Side-chain changes in a minibinder against a Pseudoalteromonas STAS domain-containing protein

The starting design is an 89-residue minibinder set against a mostly helical face of a STAS domain-containing protein from Pseudoalteromonas. All structures and binding effects here are computational predictions, with no experimental measurements behind them.

Target sequence, possibly one domain of the protein: MSECFKFPSELTIYEVQETFNEVKSYISDKEEVSFDFSETTEVDSAGLQLIIWVVYHSQKVGLNIETISTNELIEARFKKLGVGISTPKIE

Starting design: MKLPKTKEEFRELLKENVKKNLEFVKKLKEDKDVPIEQAGVEKIGGIILMVNEKGIFALFDLEGNDLARVKTAEEIIEKGVEIYERRNQ

Modelled complex:
């Protein structure tokens, strides 16, 4: 699981600023990325905004998202929002 | 123009961003579909606004600084304008 970015267990408005900078740095020098949400057990709307941005920004700039590891909480949130993390493009 | 040139332009962009964030939170609470193109992080003059379901408003910058955290839209707008003024002196 090399070069995988692991999101924190709590991803709320108190964590999004630090996480935003860390993931932005992780993405900035790569053509291929992987995201690990498996340990994230608490997320609020700010955390969701960050997650959506991370996935859609990566797609927008043409990064290859190799893997996305999730859990039941994160999958349920994305289904509710109508966001397919593995969906290749928005047209 | 993408970057505000005046305090008043910044204030209006920030007000609109606050409105967008509150609508996002409202839609999440009501289990409604969320427009994907409006769900991302938006930078206004190098400053980012986020809001959560508990009514906390936060401003950050791209350098990792936590600029403000308050509980009302009016307060975050005032703080944002103050920060903008200091950075453009």
């Amino acid at each position: 699981m090399s070069e995988c970015f692991k999101f924190p267990s709590e991803l709320t408005i108190y964590e999004v600023q630090e996480t935003f900078n860390e993931v932005k740095s992780y993405i900035s020098d790569k053509e291929e990325v992987s995201f690990d949400f498996s340990e994230t057990t608490e997320v609020d709307s700010a955390g969701l905004q960050l997650i959506i941005w991370v996935v859609y920004h990566s797609q927008k700039v043409g990064l290859n998202i190799e893997t996305i590891s999730t859990n039941e909480l994160i999958e349920a949130r994305f289904k509710k929002l109508g966001v397919g993390i593995s969906t290749p493009k928005i047209e | 123009m993408k970057l505000p040139k005046t305090k008043e332009e910044f204030r209006e962009l920030l007000k609109e961003n606050v409105k967008k964030n509150l609508e996002f939170v409202k839609k999440l609470k009501e289990d409604k579909d969320v427009p994907i193109e409006q769900a991302g992080v938006e930078k206004i003059g190098g400053i980012i606004l986020m809001v959560n379901e508990k009514g906390i408003f936060a401003l950050f910058d791209l350098e990792g600084n936590d600029l403000a955290r308050v509980k009302t839209a009016e307060e975050i707008i005032e703080k944002g304008v103050e920060i903008y003024e200091r950075r453009n002196q």

The binder's first helix lies against target Ser45, Leu48, Gln49 and Leu81, and the following loop reaches target Ile52, Trp53, Tyr56 and Lys80. Its strands cover target Ile13, Tyr14, Val16, Gln17 and Phe20, while binder Asn52 and Glu53 meet target Asp44 and Ser45. Each candidate is a change to the binder, made on the best design so far.

As for p.Lys43Pro, the binder ends up with better predicted binding. Neither side chain at this loop position keeps a steady hold on the target. Elsewhere, binder Phe24 gains packing against target Leu81, the Ala39 backbone and Val41 engage target Gln49, and binder Arg69 leaves target Tyr14. Proline restricts the backbone, so it may help by setting the loop's shape. The change is carried forward.

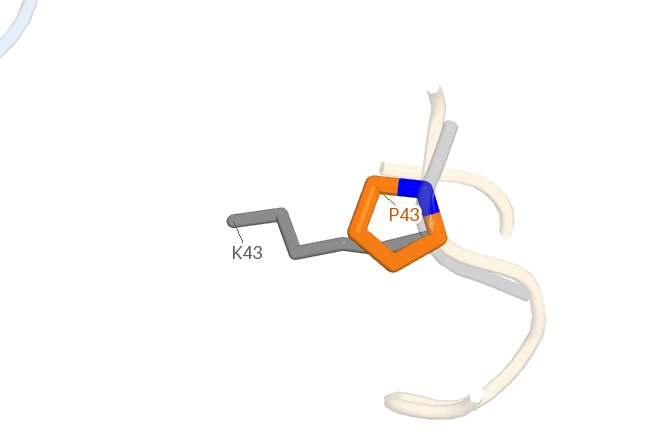
The p.Lys43Pro site, with the old binder laid onto the new pose, the old side chain gray and the new orange; target residues, blue in close-ups, are too distant to appear. Only one of the repeated predictions is pictured each time, with dashes for its possible hydrogen bonds; only those that persist from model to model count as bonds in the text.

Annotation for p.Val34Met: predicted to be a worse binder. Valine in this loop rests against target Leu81, whereas methionine only grazes target Lys80 and Leu81. Binder Glu53 also loses a hydrogen bond to target Ser45. A compact, branched side chain seems to fit better than a long, flexible one, and valine stays.

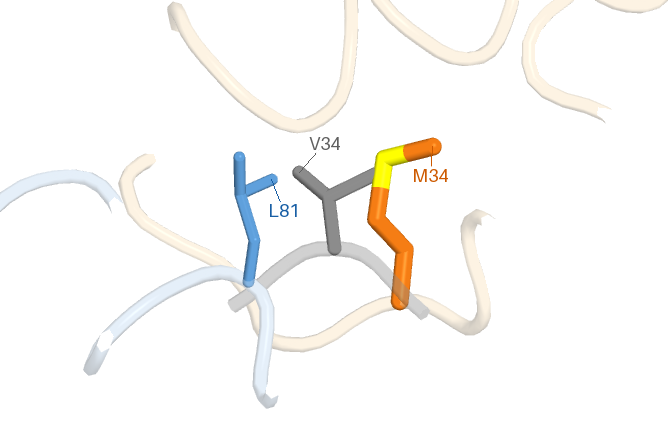
The p.Val34Met site beside target Leu81.

The p.Glu53Arg candidate is set against the best design so far, and its predicted binding is far inferior. The loop glutamate sits near the like charge of target Asp44, but it hydrogen-bonds to both the backbone and side chain of target Ser45. Arginine offers the opposite charge, yet the binder can no longer be placed reliably. The fit at target Ser45 may matter more than the apparent repulsion.

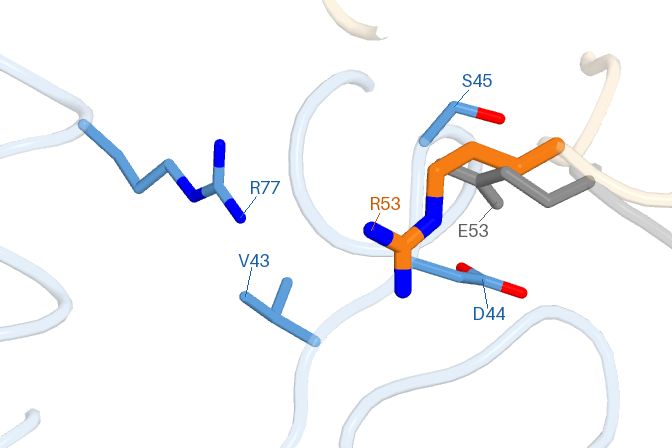
The p.Glu53Arg site with target Val43, Asp44, Ser45 and Arg77.

What happens to predicted binding with p.Val25His is that it falls sharply. Valine, in the first helix, only brushes target Ser45, and the histidine candidate has no dependable pose. So slight a contact does not explain the loss, though a larger, polar ring might disturb how the helix sits.

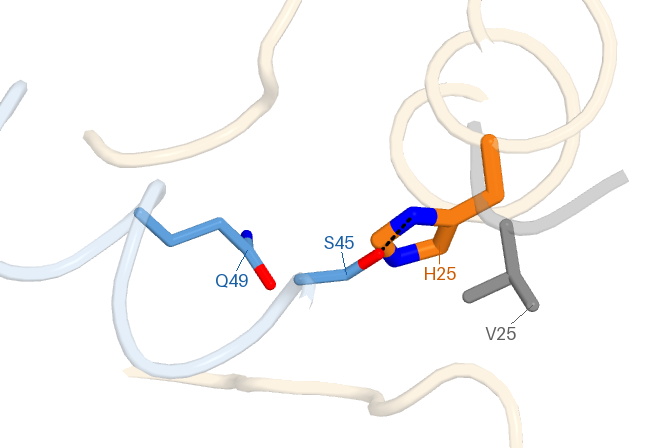
The p.Val25His site with target Ser45 and Gln49.

Our model suggests that p.Asn52Leu severely hinders recognition of the target. Asparagine, on the first strand, lies against target Ile13 and Asp44 and hydrogen-bonds to the latter. Leucine is similar in size but cannot make that bond, which may be why no convincing complex emerges.

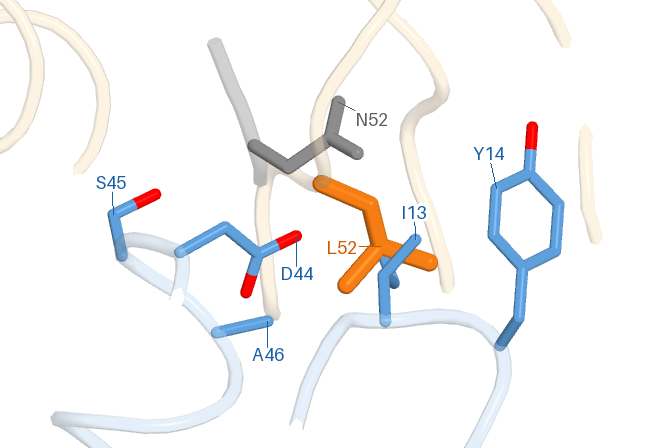
The p.Asn52Leu candidate laid onto the earlier pose, with target Ile13, Tyr14, Asp44, Ser45 and Ala46.

p.Asn52His: a far worse binder, by prediction. The arrangement on the target becomes uncertain, so no new contacts can be read. Histidine can donate a hydrogen bond, which suggests that polarity alone is insufficient and that asparagine's size and geometry matter beside target Asp44.

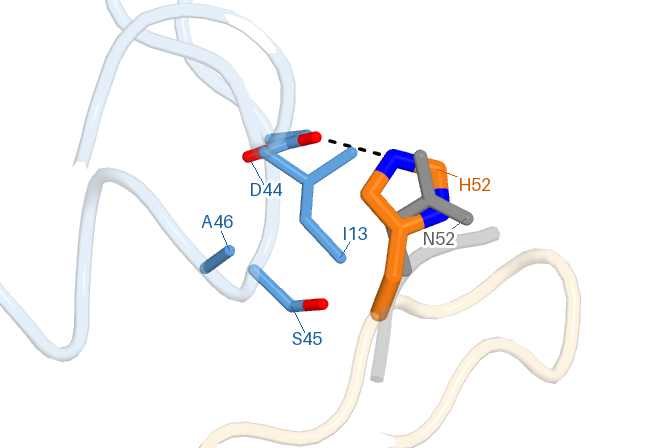
The p.Asn52His site with target Ile13, Asp44, Ser45 and Ala46.

As for p.Gly64Asn, the binder is expected to bind about as well as before. The glycine backbone in this loop hydrogen-bonds to target Gln17 and Asn21, while asparagine makes no lasting contact. Binder Asn65 gains a hydrogen bond to target Lys24, binder Ile48 reaches target Trp53, and binder Met50 trades target Leu50 for Phe20. Gains and losses may cancel, and glycine stays.

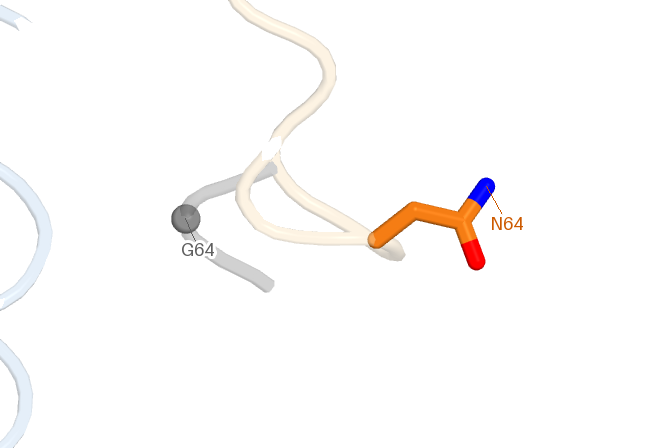
The p.Gly64Asn site, with the old binder laid onto the new pose and no target residue near enough to draw.

Annotation for p.Ile36Pro: computed to be a neutral change. Isoleucine in this loop touches target Ile52 and Tyr56, and proline keeps only the tyrosine contact. The lost packing appears to cost little, or loop stiffening may offset it. The change is not kept.

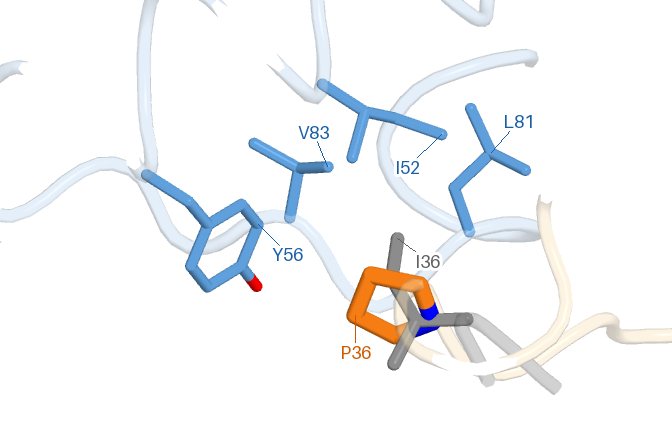
The p.Ile36Pro site with target Ile52, Tyr56, Leu81 and Val83.

The p.Asn52Tyr candidate is compared with the best design so far, and its modelled binding is much weaker. As with leucine and histidine, no trustworthy pose results. The three replacements differ widely in chemistry, pointing to a need for a small amide that fits against target Ile13 while bonding to target Asp44.

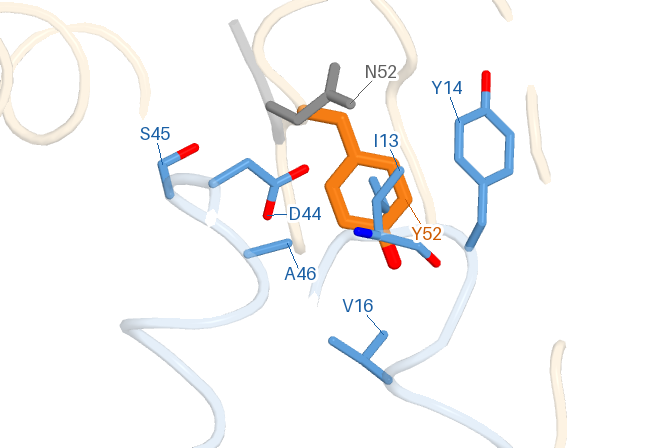
The p.Asn52Tyr candidate laid onto the earlier pose, with target Ile13, Tyr14, Val16, Asp44, Ser45 and Ala46.

With p.Phe24Tyr, predicted binding goes up. Phenylalanine in the first helix lies against target Ser45, Gln49 and Leu81. Tyrosine keeps the first two contacts and adds a hydrogen bond to the backbone of target Ser45. Its hydroxyl plausibly suits this polar patch while the ring preserves most of the packing. The change is carried forward.

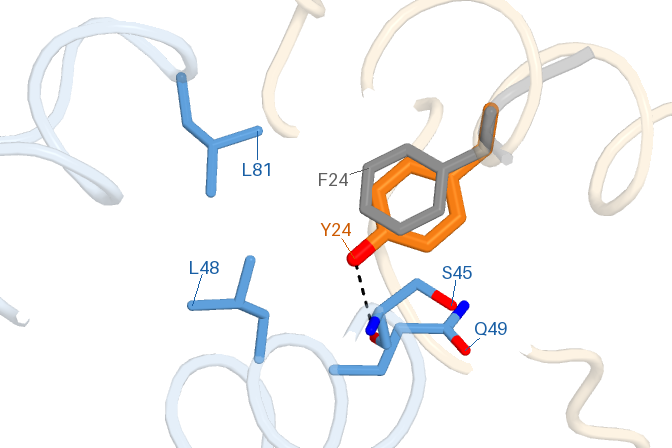
The p.Phe24Tyr site with target Ser45, Leu48, Gln49 and Leu81.

Our model suggests that p.Met50Gln hinders recognition of the target. Methionine on the first strand nestles against target Val16, Ala46 and Gln49. Glutamine still touches the first two and hydrogen-bonds to target Gln49 and the Ala46 backbone. Binder Phe60 and Arg69 gain packing, but binder Gly64 loses its bonds to target Gln17 and Asn21. The new bonds may not repay the cost of stripping water from an amide in a partly nonpolar site. Methionine stays.

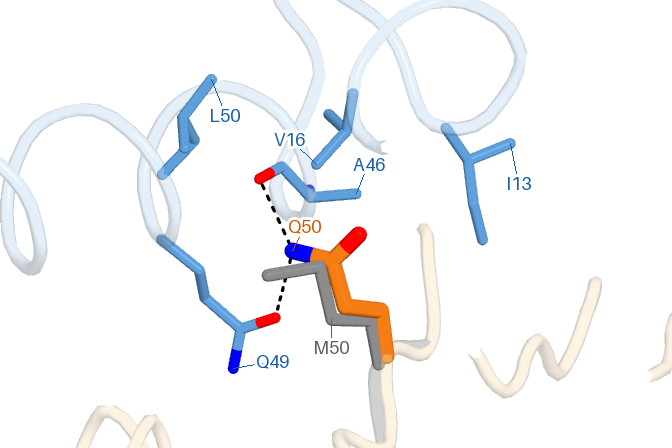
The p.Met50Gln site with target Ile13, Val16, Ala46, Gln49 and Leu50.

p.Asp66Glu: a better binder, as computed. Both loop residues lean on target Gln17, but glutamate also bonds to it through its backbone, while binder Gly64 gives up its own bond there. Binder Ile48 gains packing with target Phe20 and Trp53, and the binder's Leu49 backbone bonds to target Gln49. The charge is unchanged, so the benefit may come from a small resettling of the interface. The change is carried forward.

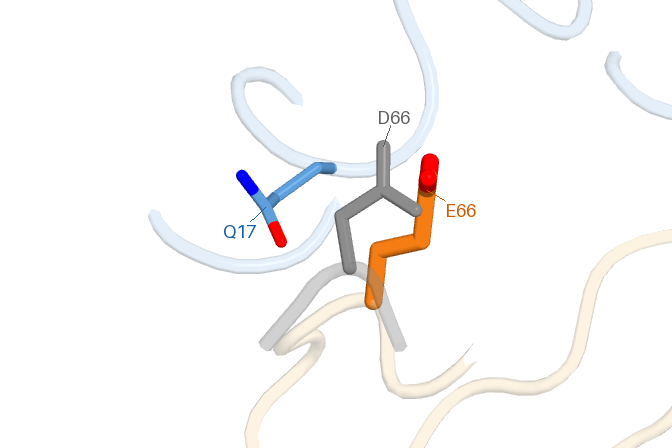
The p.Asp66Glu site beside target Gln17.

As for p.Val41Asp, the binder ends up far worse in predicted binding. The loop valine sits against target Gln49 and Trp53, and aspartate holds neither. Although binder Leu28 gains contact with target Lys80, the binder's backbone loses hydrogen bonds to target Lys80, Gln49 and Asn21. A carboxylate is probably a poor substitute for nonpolar packing against tryptophan.

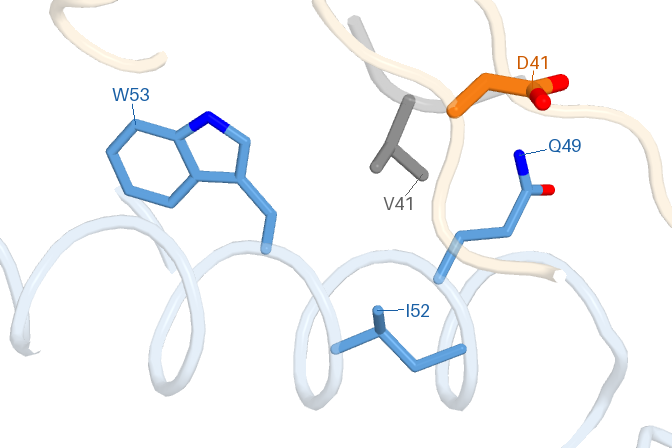
The p.Val41Asp site with target Gln49, Ile52 and Trp53.

Annotation for p.Ile48Met: about neutral for predicted binding. Either side chain on the first strand covers target Phe20 and Trp53, so this aromatic patch seems to accept both hydrophobic shapes. Elsewhere, contacts grow around target Lys80 and Leu81 and thin around target Gln49 and Trp53. Isoleucine stays.

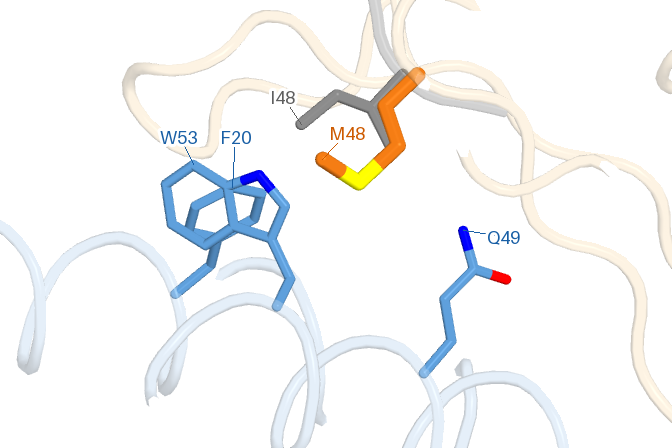
The p.Ile48Met site with target Phe20, Gln49 and Trp53.

The p.Leu62Trp candidate is set against the best design so far, and its computed binding is far inferior. Leucine in this loop only skims target Phe20, Lys24 and Trp53. Tryptophan does settle against target Trp53, but binder Val41 and Ile48 lose that residue, and Ile48 also loses target Phe20. The bulky ring seems to displace more useful packing than it supplies.

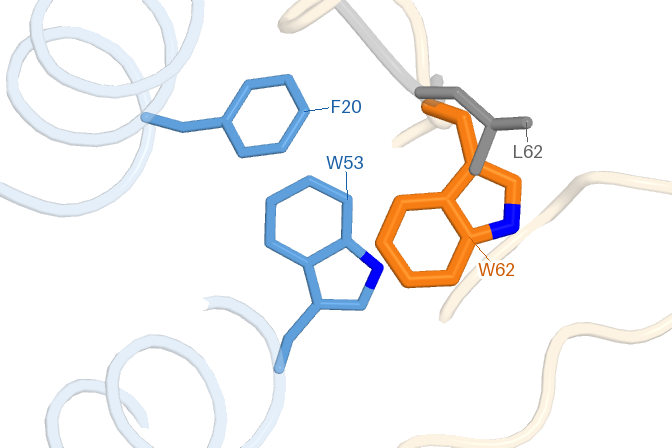
The p.Leu62Trp site with target Phe20 and Trp53.

What happens to modelled binding with p.Asn65Gly is that it drops steeply. The loop asparagine lightly touches target Gln17 and Asn21, and glycine has no consistent contact. Binder Tyr24, Leu62 and Glu63 gain contacts, but binder Val41 leaves target Trp53, and binder Ile48 and Phe60 leave target Phe20. Asparagine's own contacts do not account for the drop; a looser loop may unsettle the nearby packing.

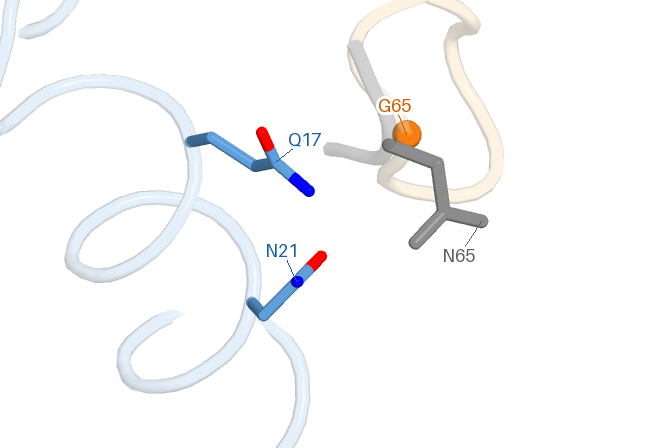
The p.Asn65Gly site with target Gln17 and Asn21.

The best design overall carries p.Lys43Pro, p.Phe24Tyr and p.Asp66Glu. It is predicted to bind far better than the start, and its interface is modelled with confidence.

Final design: MKLPKTKEEFRELLKENVKKNLEYVKKLKEDKDVPIEQAGVEPIGGIILMVNEKGIFALFDLEGNELARVKTAEEIIEKGVEIYERRNQ

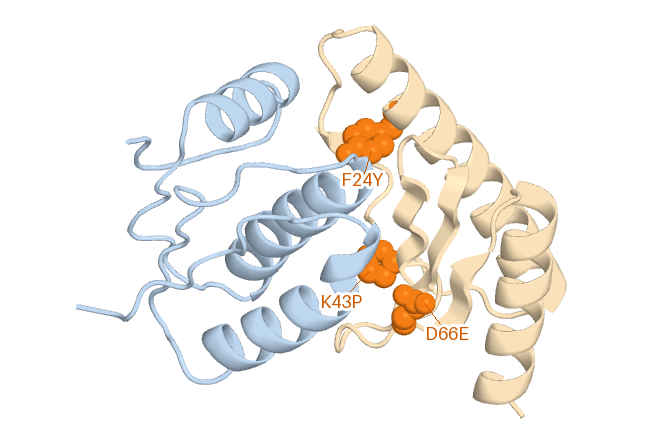
The whole final complex, with the target pale blue, the binder pale orange and the side chains that differ from the start as orange spheres.

Around target Asp44 and Ser45, the predictions favor a precise polar fit: a small amide at binder position 52, glutamate at 53 and tyrosine at 24. They favor nonpolar side chains beside it, with binder Met50 over target Val16 and Ala46, binder Val41 on target Trp53, isoleucine or methionine at binder position 48 over target Phe20 and Trp53, and compact binder Val34 on target Leu81. In the binder's loops they prefer Pro43, Asn65 and Glu66, probably for the way these position the backbone.

The predictions argue against charge at binder position 41, an amide at 50, bulkier residues like those tried at 25, 34 and 62, and glycine at 65. They also discourage putting arginine at binder position 53 merely to complement target Asp44. An added contact appears most useful when the surrounding packing and hydrogen bonds largely survive it.